Scientist: The target is a retrotransposon gag domain-containing protein from Eumetazoa: MDTFKPPGEMRFAIGNVAENWKSWVQKFKNFMLASEKNSKPENVKIAILLNLLGDEGVASYNTFKKTEGEQLEEVLKCFEEHCNPHQNIVFERYKFFSCKQREGQTFDNYLTQLKTLVTTCDFGDQQESLIRDRIVLGINDSSLQERMPREPSLNL

The starting binder is: SREARALRAMISMLLQSIRETKRTIRSLERKARERGGEEREFYEEKISFYRGVVEFFLEVVEEYLERLRRRGERRIYEEMRRRLEEVRRQ

Predicted complex (target, then binder):
């Protein structure tokens, strides 16, 4: 019976995530080679990867754009980019600048959403001022403001 | 005015974000040229997405510039328009 030690748990939230990924994926590749899994169909190899990564990895994988005939190496590259803070910053900024108050969304809920989004945008010392400015620009759309249910205390 | 200052600040940050995203695109383009096959296609897909993000940021900048123009903020409008053209050339 050929039993080989799989890699341990990948830590997506603790420490230097880019380095954690580099270390984990090396152990994964060694495991696949030693257990002779490299000849399996690509979908089977991806399933092995996701099983070894666990729930955090599956959650991340579900955020990736997928195509028919997905290859293991493509999925590994998506994880590498996902673990790279520089790449995440572009997407986080896109989310921040595209975030508009929805029909029926309370002002407090919208403010909370903006405060959450801004924390991952790498805006440095400008986070609070950017939230304030984003709100000022949204509030000045007077036709929408008059129709929104709102609970009021804007503490800026 | 308060709105004019907010528009200027937002345009400035968007322009900086565009510059930084363009640098990221150039880095990815270099990586793509060093690879072939499926690995190259992966980088090219990422580049395509980031170009879409740049286009979105440019659209928001244009909207904010139009707000400045409608408010009669000629001086700030011209300053920000000039900075936008500099960013487009980079």
């Amino acid at each position: 019976m050929d039993t080989f030690k799989p890699p341990g748990e990948m830590r997506f939230a603790i420490g230097n995530v880019a380095e954690n990924w580099k270390s984990w994926v090396q152990k994964f590749k060694n495991f696949m080679l030693a257990s002779e899994k490299n000849s399996k169909p690509e979908n089977v190899k991806i399933a092995i990867l996701l099983n070894l990564l666990g729930d955090e990895g599956v959650a991340s994988y579900n955020t990736f754009k997928k195509t028919e005939g997905e290859q293991l190496e493509e999925v590994l590259k998506c994880f590498e980019e996902h673990c790279n803070p520089h790449q995440n910053i572009v997407f986080e900024r896109y989310k921040f600048f595209s975030c508009k108050q929805r029909e029926g969304q309370t002002f407090d809920n919208y403010l909370t959403q903006l405060k959450t989004l801004v924390t991952t945008c790498d805006f440095g010392d400008q986070q609070e001022s950017l939230i304030r400015d984003r709100i000022v620009l949204g509030i000045n759309d007077s036709s929408l403001q008059e129709r929104m249910p709102r609970e009021p205390s804007l503490n800026l | 005015s308060r709105e004019a200052r907010a528009l200027r600040a937002m345009i400035s940050m968007l322009l900086q974000s565009i510059r930084e995203t363009k640098r990221t695109i150039r880095s990815l383009e270099r990586k793509a040229r060093e690879r072939g096959g499926e690995e190259r296609e992966f980088y090219e897909e990422k580049i395509s997405f980031y170009r879409g993000v740049v286009e979105f940021f440019l659209e928001v900048v244009e909207e904010y510039l139009e707000r400045l123009r409608r408010r009669g903020e000629r001086r700030i409008y011209e300053e920000m328009r000039r900075r936008l053209e500099e960013v487009r050339r980079q």

All structures and effects of substitutions here are inferred by computation, not measured.

Binder L7 rests against target L137. Is predicted binding lower or higher after L7->Q?

Colleague: Neither; essentially the same, so the starting design remains our reference. Q7 has no lasting contact, but the binder shifts and its R67 pairs with target D133, perhaps compensating.

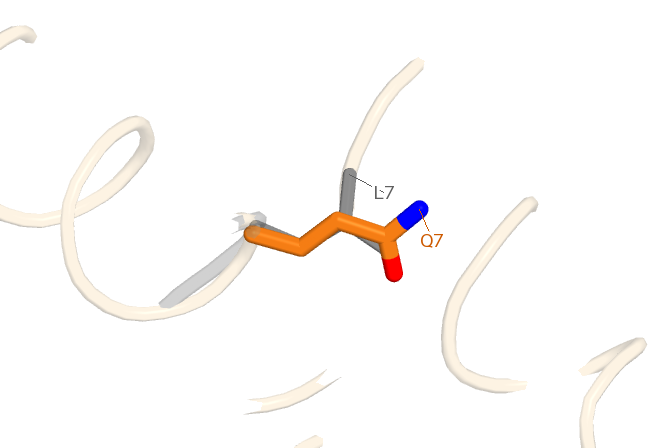
L7->Q, with the old side chain gray and the new orange; target residues, blue elsewhere, are too distant to appear. Each close-up shows one of several predicted models, with close polar atoms joined by dashes; the discussion ignores those that don't recur across predictions.

Scientist: Consider A6->G + E38->V. Binder A6 touches target D133, V136 and L137, while E38 has no steady partner. Does this raise, lower or preserve predicted binding?

Colleague: Lowers it. G6 only grazes target Q126, and V38 stays unengaged. Glycine may cost packing and helix stability, though neither substitution is tested alone.

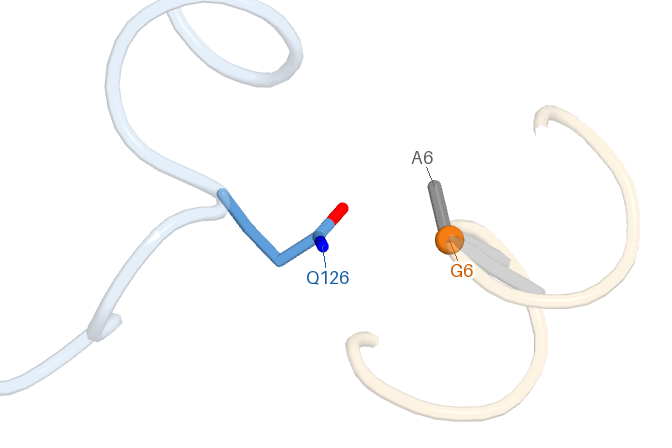
A6->G beside target Q126.

Scientist: Binder L14 touches target F97, and R67 hydrogen-bonds to the backbone of target L137. Is binding better after L14->A + R67->M, or not?

Colleague: Not. It's predicted to be far worse, with no reliable placement of the binder. Alanine may be too small to cover F97, but the two effects can't be separated.

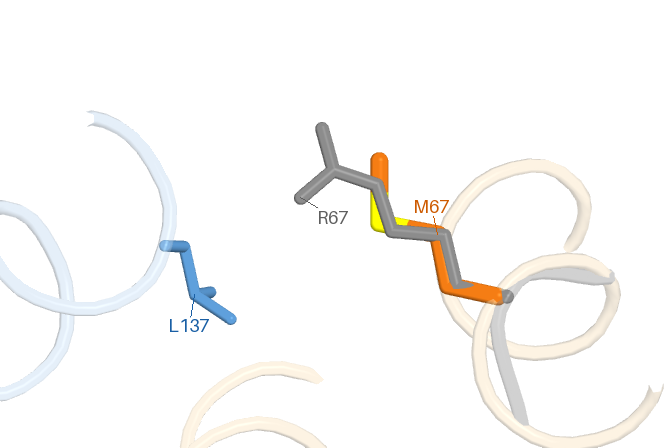
R67->M overlaid on the reference pose, with target L137.

Scientist: Binder K46 skims target E81 and Q87, and L14 meets target F97. Might L14->F + K46->R be expected to bind more poorly?

Colleague: Yes, much poorer binding is expected. No dependable contacts emerge to explain it, though a ring at position 14 could crowd F97.

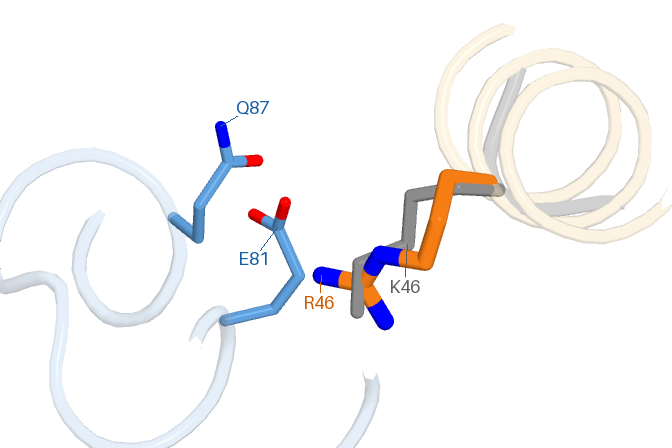
K46->R overlaid on the reference pose, with target E81 and Q87.

Scientist: Binder F49 lies against target F91, and Y64 against target L137. Before I order F49->M + Y64->L, does it hurt binding?

Colleague: Yes, predicted binding suffers, and the pose becomes uncertain. Lost aromatic packing is a possible cause.

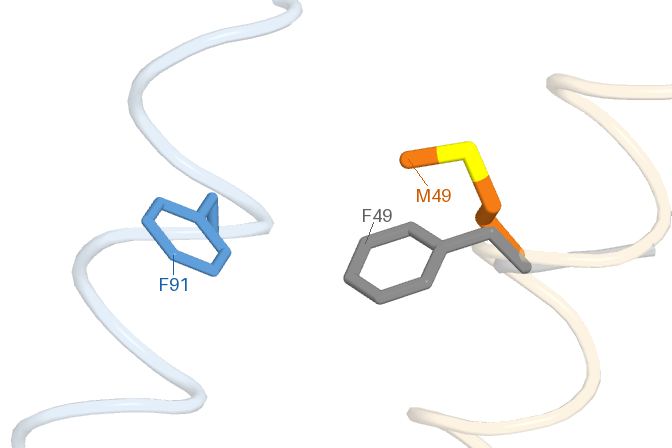
F49->M overlaid on the reference pose, with target F91.

Scientist: Binder V60, in helix 2, has no stable target contact. Any binding penalty from V60->E?

Colleague: None; it's a predicted bonus, and this design becomes the reference. The binder shifts, but E60 only brushes target F97, so contacts don't explain the gain.

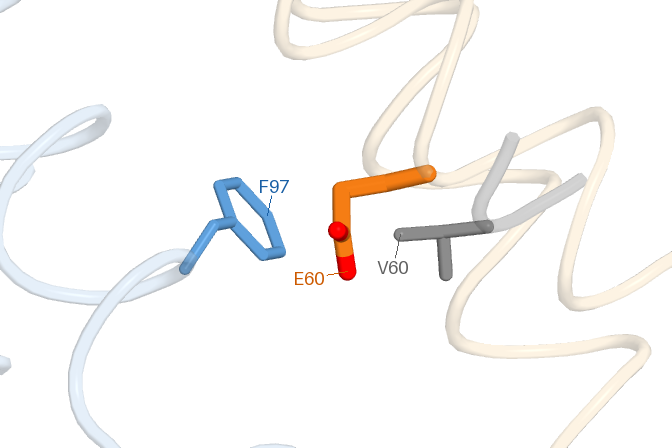
V60->E near target F97.

Scientist: Binder E3 now grazes target V136, L137 and N140, while E20 forms a salt bridge with target R93. Is binding lower or higher after E3->V + E20->H?

Colleague: Higher, by prediction, so both join the reference. V3 stays peripheral, H20 meets target I89, and binder E60 gains a salt bridge to target K100. The shifted fit may outweigh losing the bridge to R93.

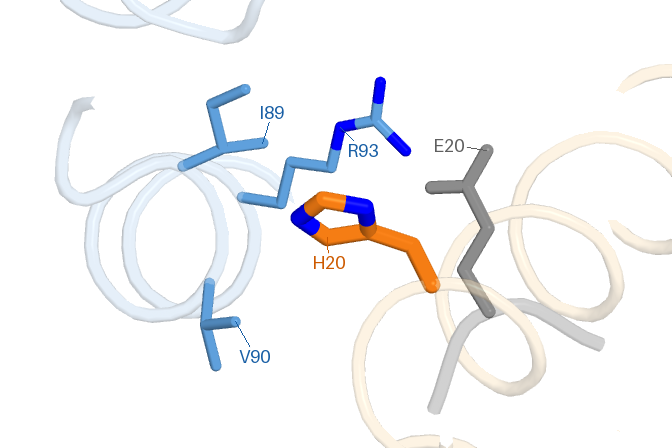
E20->H with target I89, V90 and R93.

Scientist: Consider R2->Y + S17->A + F57->Q + E60->D. Binder R2 touches target V136, S17 hydrogen-bonds to target R93, F57 nestles among target R93, Y94 and F97, and E60 pairs with target K100. What happens to predicted binding?

Colleague: It falls. Y2 still reaches V136, but the other three make only glancing contacts. Losing the ring, hydrogen bond and salt bridge could each contribute.

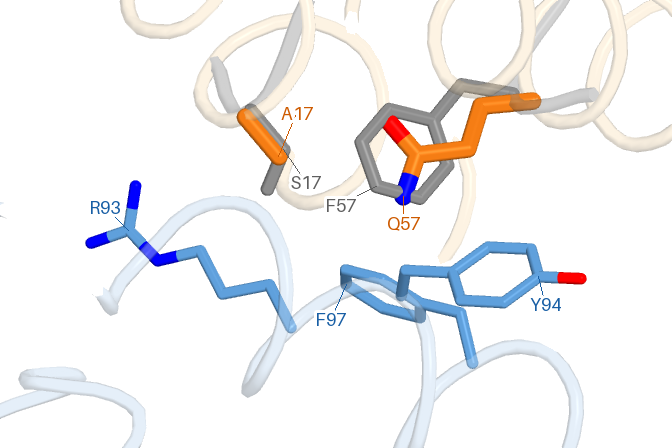
F57->Q + S17->A with target R93, Y94 and F97.

Scientist: Binder A6 sits against target D133 and L137. Is binding better after A6->R, or not?

Colleague: Not. It's predicted to be worse. R6 forms a salt bridge with D133 but approaches the target's positive R132, and the binder shifts. Repulsion or bulk may cancel the benefit.

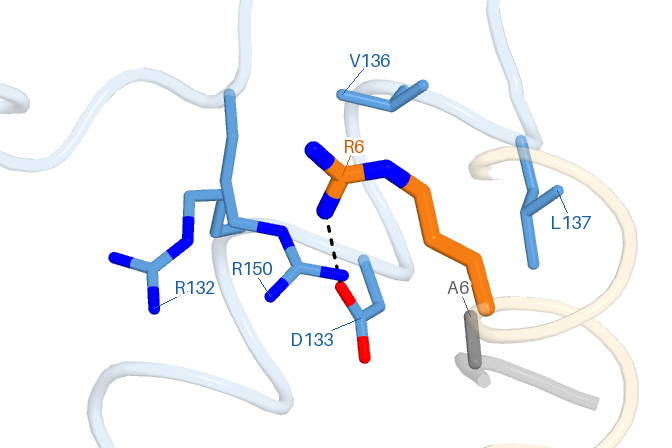
A6->R with target R132, D133, V136 and L137.

Scientist: Binder R2 touches target V136, A9 skims target D133, L14 meets target F97, and F42 lacks a steady partner. Might R2->E + A9->L + L14->K + F42->Y bind more poorly?

Colleague: Yes, far poorer binding is expected. L9 reaches target S129 and L130, and Y42 hydrogen-bonds to the backbone of target G15, but E2 loses V136. K14 stays against F97, where burying a charge could be costly.

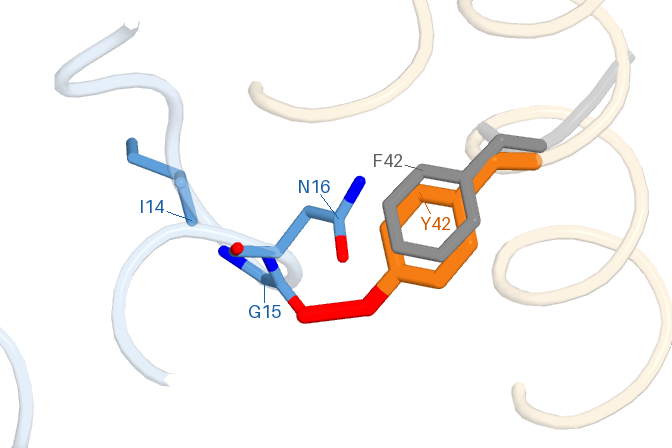
F42->Y with target I14, G15 and N16.

Scientist: Binder L14 and F57 share target F97, with F57 also touching target R93 and Y94. H20 meets target I89, and E60 pairs with target K100. Before I order L14->F + H20->N + F57->L + E60->D, does it hurt?

Colleague: Yes, predicted binding suffers greatly, leaving no trustworthy pose. All four designs replacing L14 fare far worse, which suggests leucine matters, although it never changes alone.

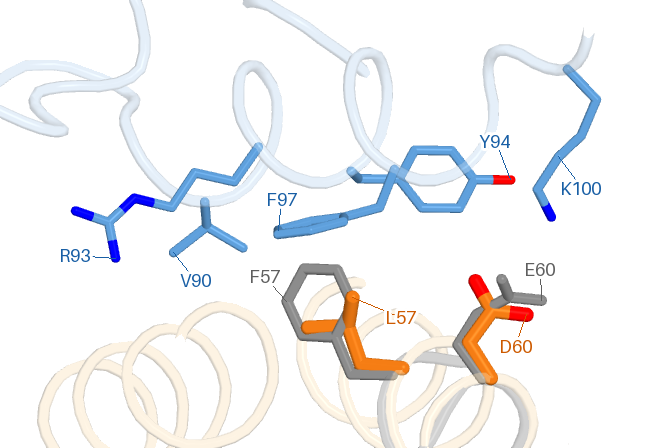
F57->L + E60->D overlaid on the reference pose, with target R93, Y94, F97 and K100.

Scientist: Binder L7 touches target L137, while M10 spans target F97, L130, D133, R134 and L137. H20 meets target I89, and Y50 target V90. Any penalty from L7->A + M10->L + H20->M + Y50->F?

Colleague: None; a gain is predicted, and all four enter the reference. A7 barely reaches L137, and L10 keeps D133, R134 and L137. M20 spreads across target H86, I89 and V90, F50 meets target Q87 and V90, and binder Q16 hydrogen-bonds to target R93. Better nonpolar packing around V90 may help, but no single substitution can take the credit.

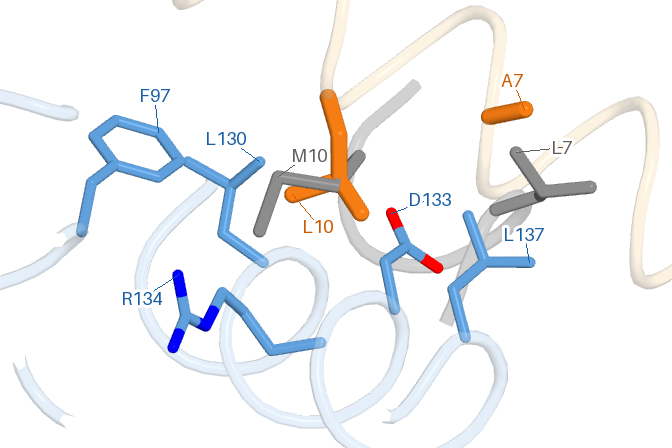
M10->L + L7->A with target F97, L130, D133, R134 and L137.

Scientist: Binder A9 lightly touches target L130 and D133. Is predicted binding lower or higher after A9->G?

Colleague: Neither; essentially the same, so the reference stands. G9 grazes the same residues, suggesting that this methyl group adds little.

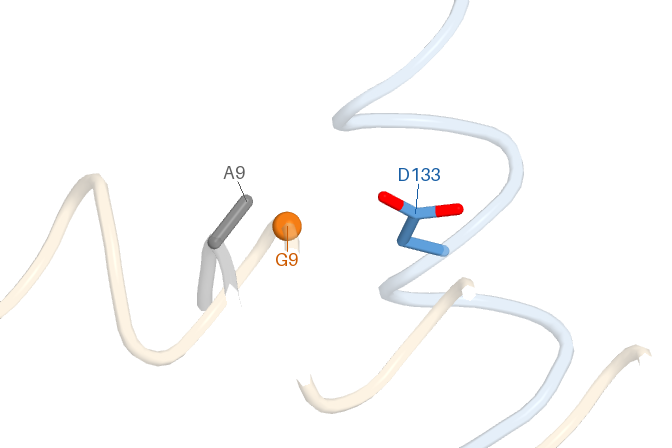
A9->G beside target D133.

Scientist: Consider S17->T + E59->D. Binder S17 hydrogen-bonds to target R93, and E59 skims target R147. Does this raise, lower or preserve predicted binding?

Colleague: Preserves it, and neither is kept. T17 retains the hydrogen bond, presumably through its hydroxyl, and leans on R93. D59 gives up only a marginal contact.

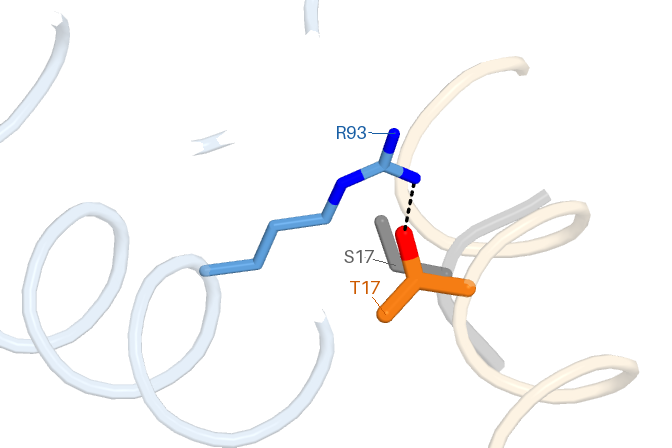
S17->T beside target R93.

Scientist: Binder T24 rests on target Q87, and F57 on target R93, Y94 and F97. Is binding better after T24->P + F57->L, or not?

Colleague: Not. The prediction is worse. P24 only brushes target H86 and Q87, and L57 keeps just F97. Proline may distort helix 1, and leucine probably fills the ring's space poorly.

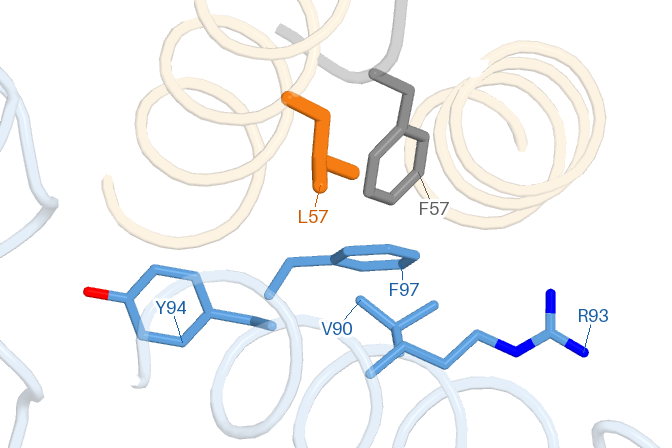
F57->L with target V90, R93, Y94 and F97.

Scientist: Binder F49 touches target F91 and Y94, and E59 grazes target R147. Might F49->W + E59->M bind more poorly?

Colleague: No; similar binding is expected, and the reference stays. W49 adds target E151, P152 and L154, while M59 remains peripheral. The extra contacts bring no evident benefit.

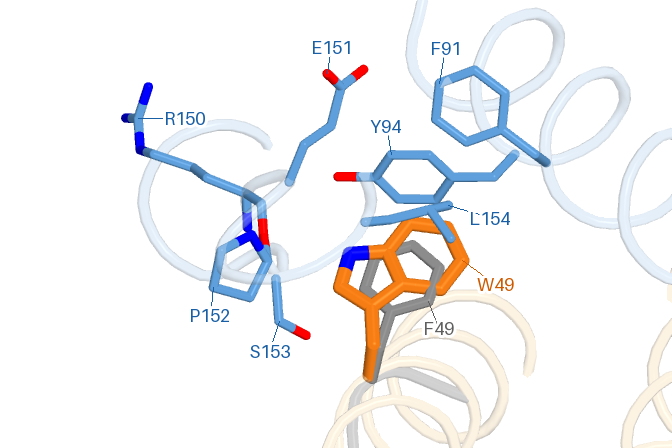
F49->W with target F91, Y94, E151, P152 and L154.

Scientist: Binder Y64 lies against target L137 and I139, while E38 has no steady partner. Before I order E38->G + Y64->D, does it hurt binding?

Colleague: No, it's predicted to be essentially neutral, and isn't carried forward. D64 hardly reaches L137, and binder R67 loses its hydrogen bond there. A new salt bridge from binder E60 to target R134 may compensate.

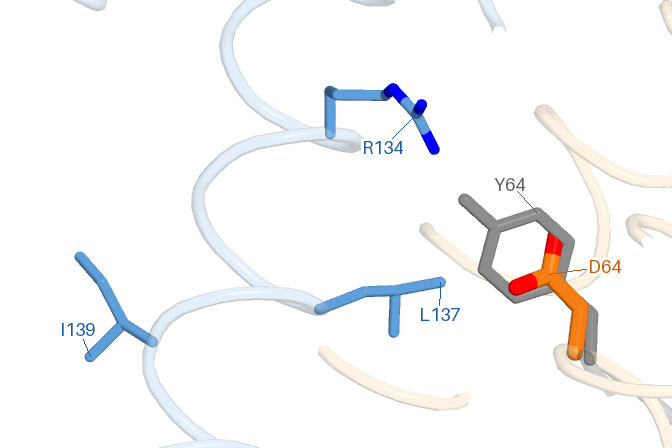
Y64->D with target R134, L137 and I139.

Scientist: Binder E34 pairs with target K22, and K46 hydrogen-bonds to target Q87. Any penalty from E34->R + K46->R?

Colleague: None predicted, and no bonus either, so neither is kept. R34 loses the salt bridge, while R46 keeps the hydrogen bond and touches target E81. New bridges from binder K31 and E39 to target E81 and K77 may offset the loss.

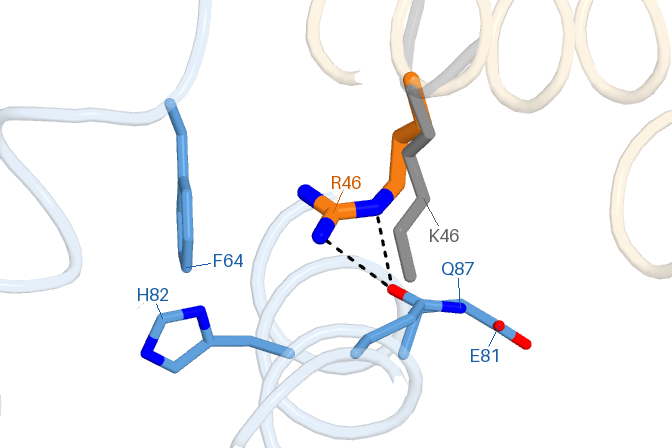
K46->R with target F64, E81, H82 and Q87.

Scientist: Which design is best overall?

Colleague: The one carrying E3->V + L7->A + M10->L + E20->M + Y50->F + V60->E. Its interface is confidently modelled, and it is predicted to bind far better than the start: SRVARAARALISMLLQSIRMTKRTIRSLERKARERGGEEREFYEEKISFFRGVVEFFLEEVEEYLERLRRRGERRIYEEMRRRLEEVRRQ

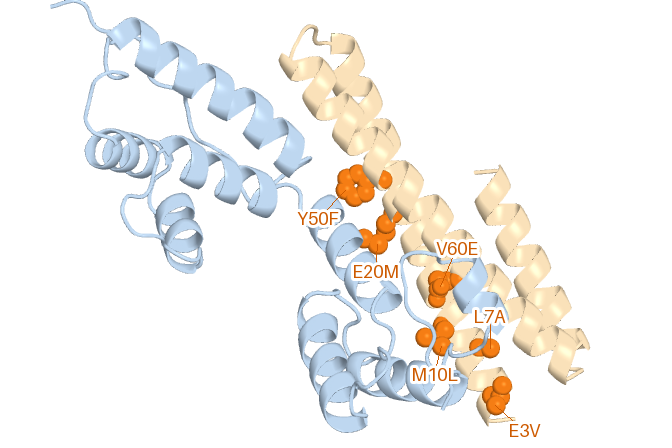
The final complex, with the target pale blue, the binder pale orange and substituted side chains as orange spheres.

Scientist: What does this target want from a binder?

Colleague: The predictions favor two helices presenting a largely nonpolar face. Binder M13, L14, F56 and F57 surround target F97, with leucine at 14 and an aromatic ring at 57 apparently preferred. Small A6 and aliphatic L10 fit against target D133 and L137. Nonpolar M20 and F50 cover target V90, and an aromatic at binder position 49 meets target F91 and Y94.

Around that face, they favor glutamate at binder position 60, within reach of target K100, and accept serine or threonine at 17 for target R93. They argue against glycine or arginine at 6, proline at 24, and replacing L14 or F57, though most of that evidence comes from combined substitutions.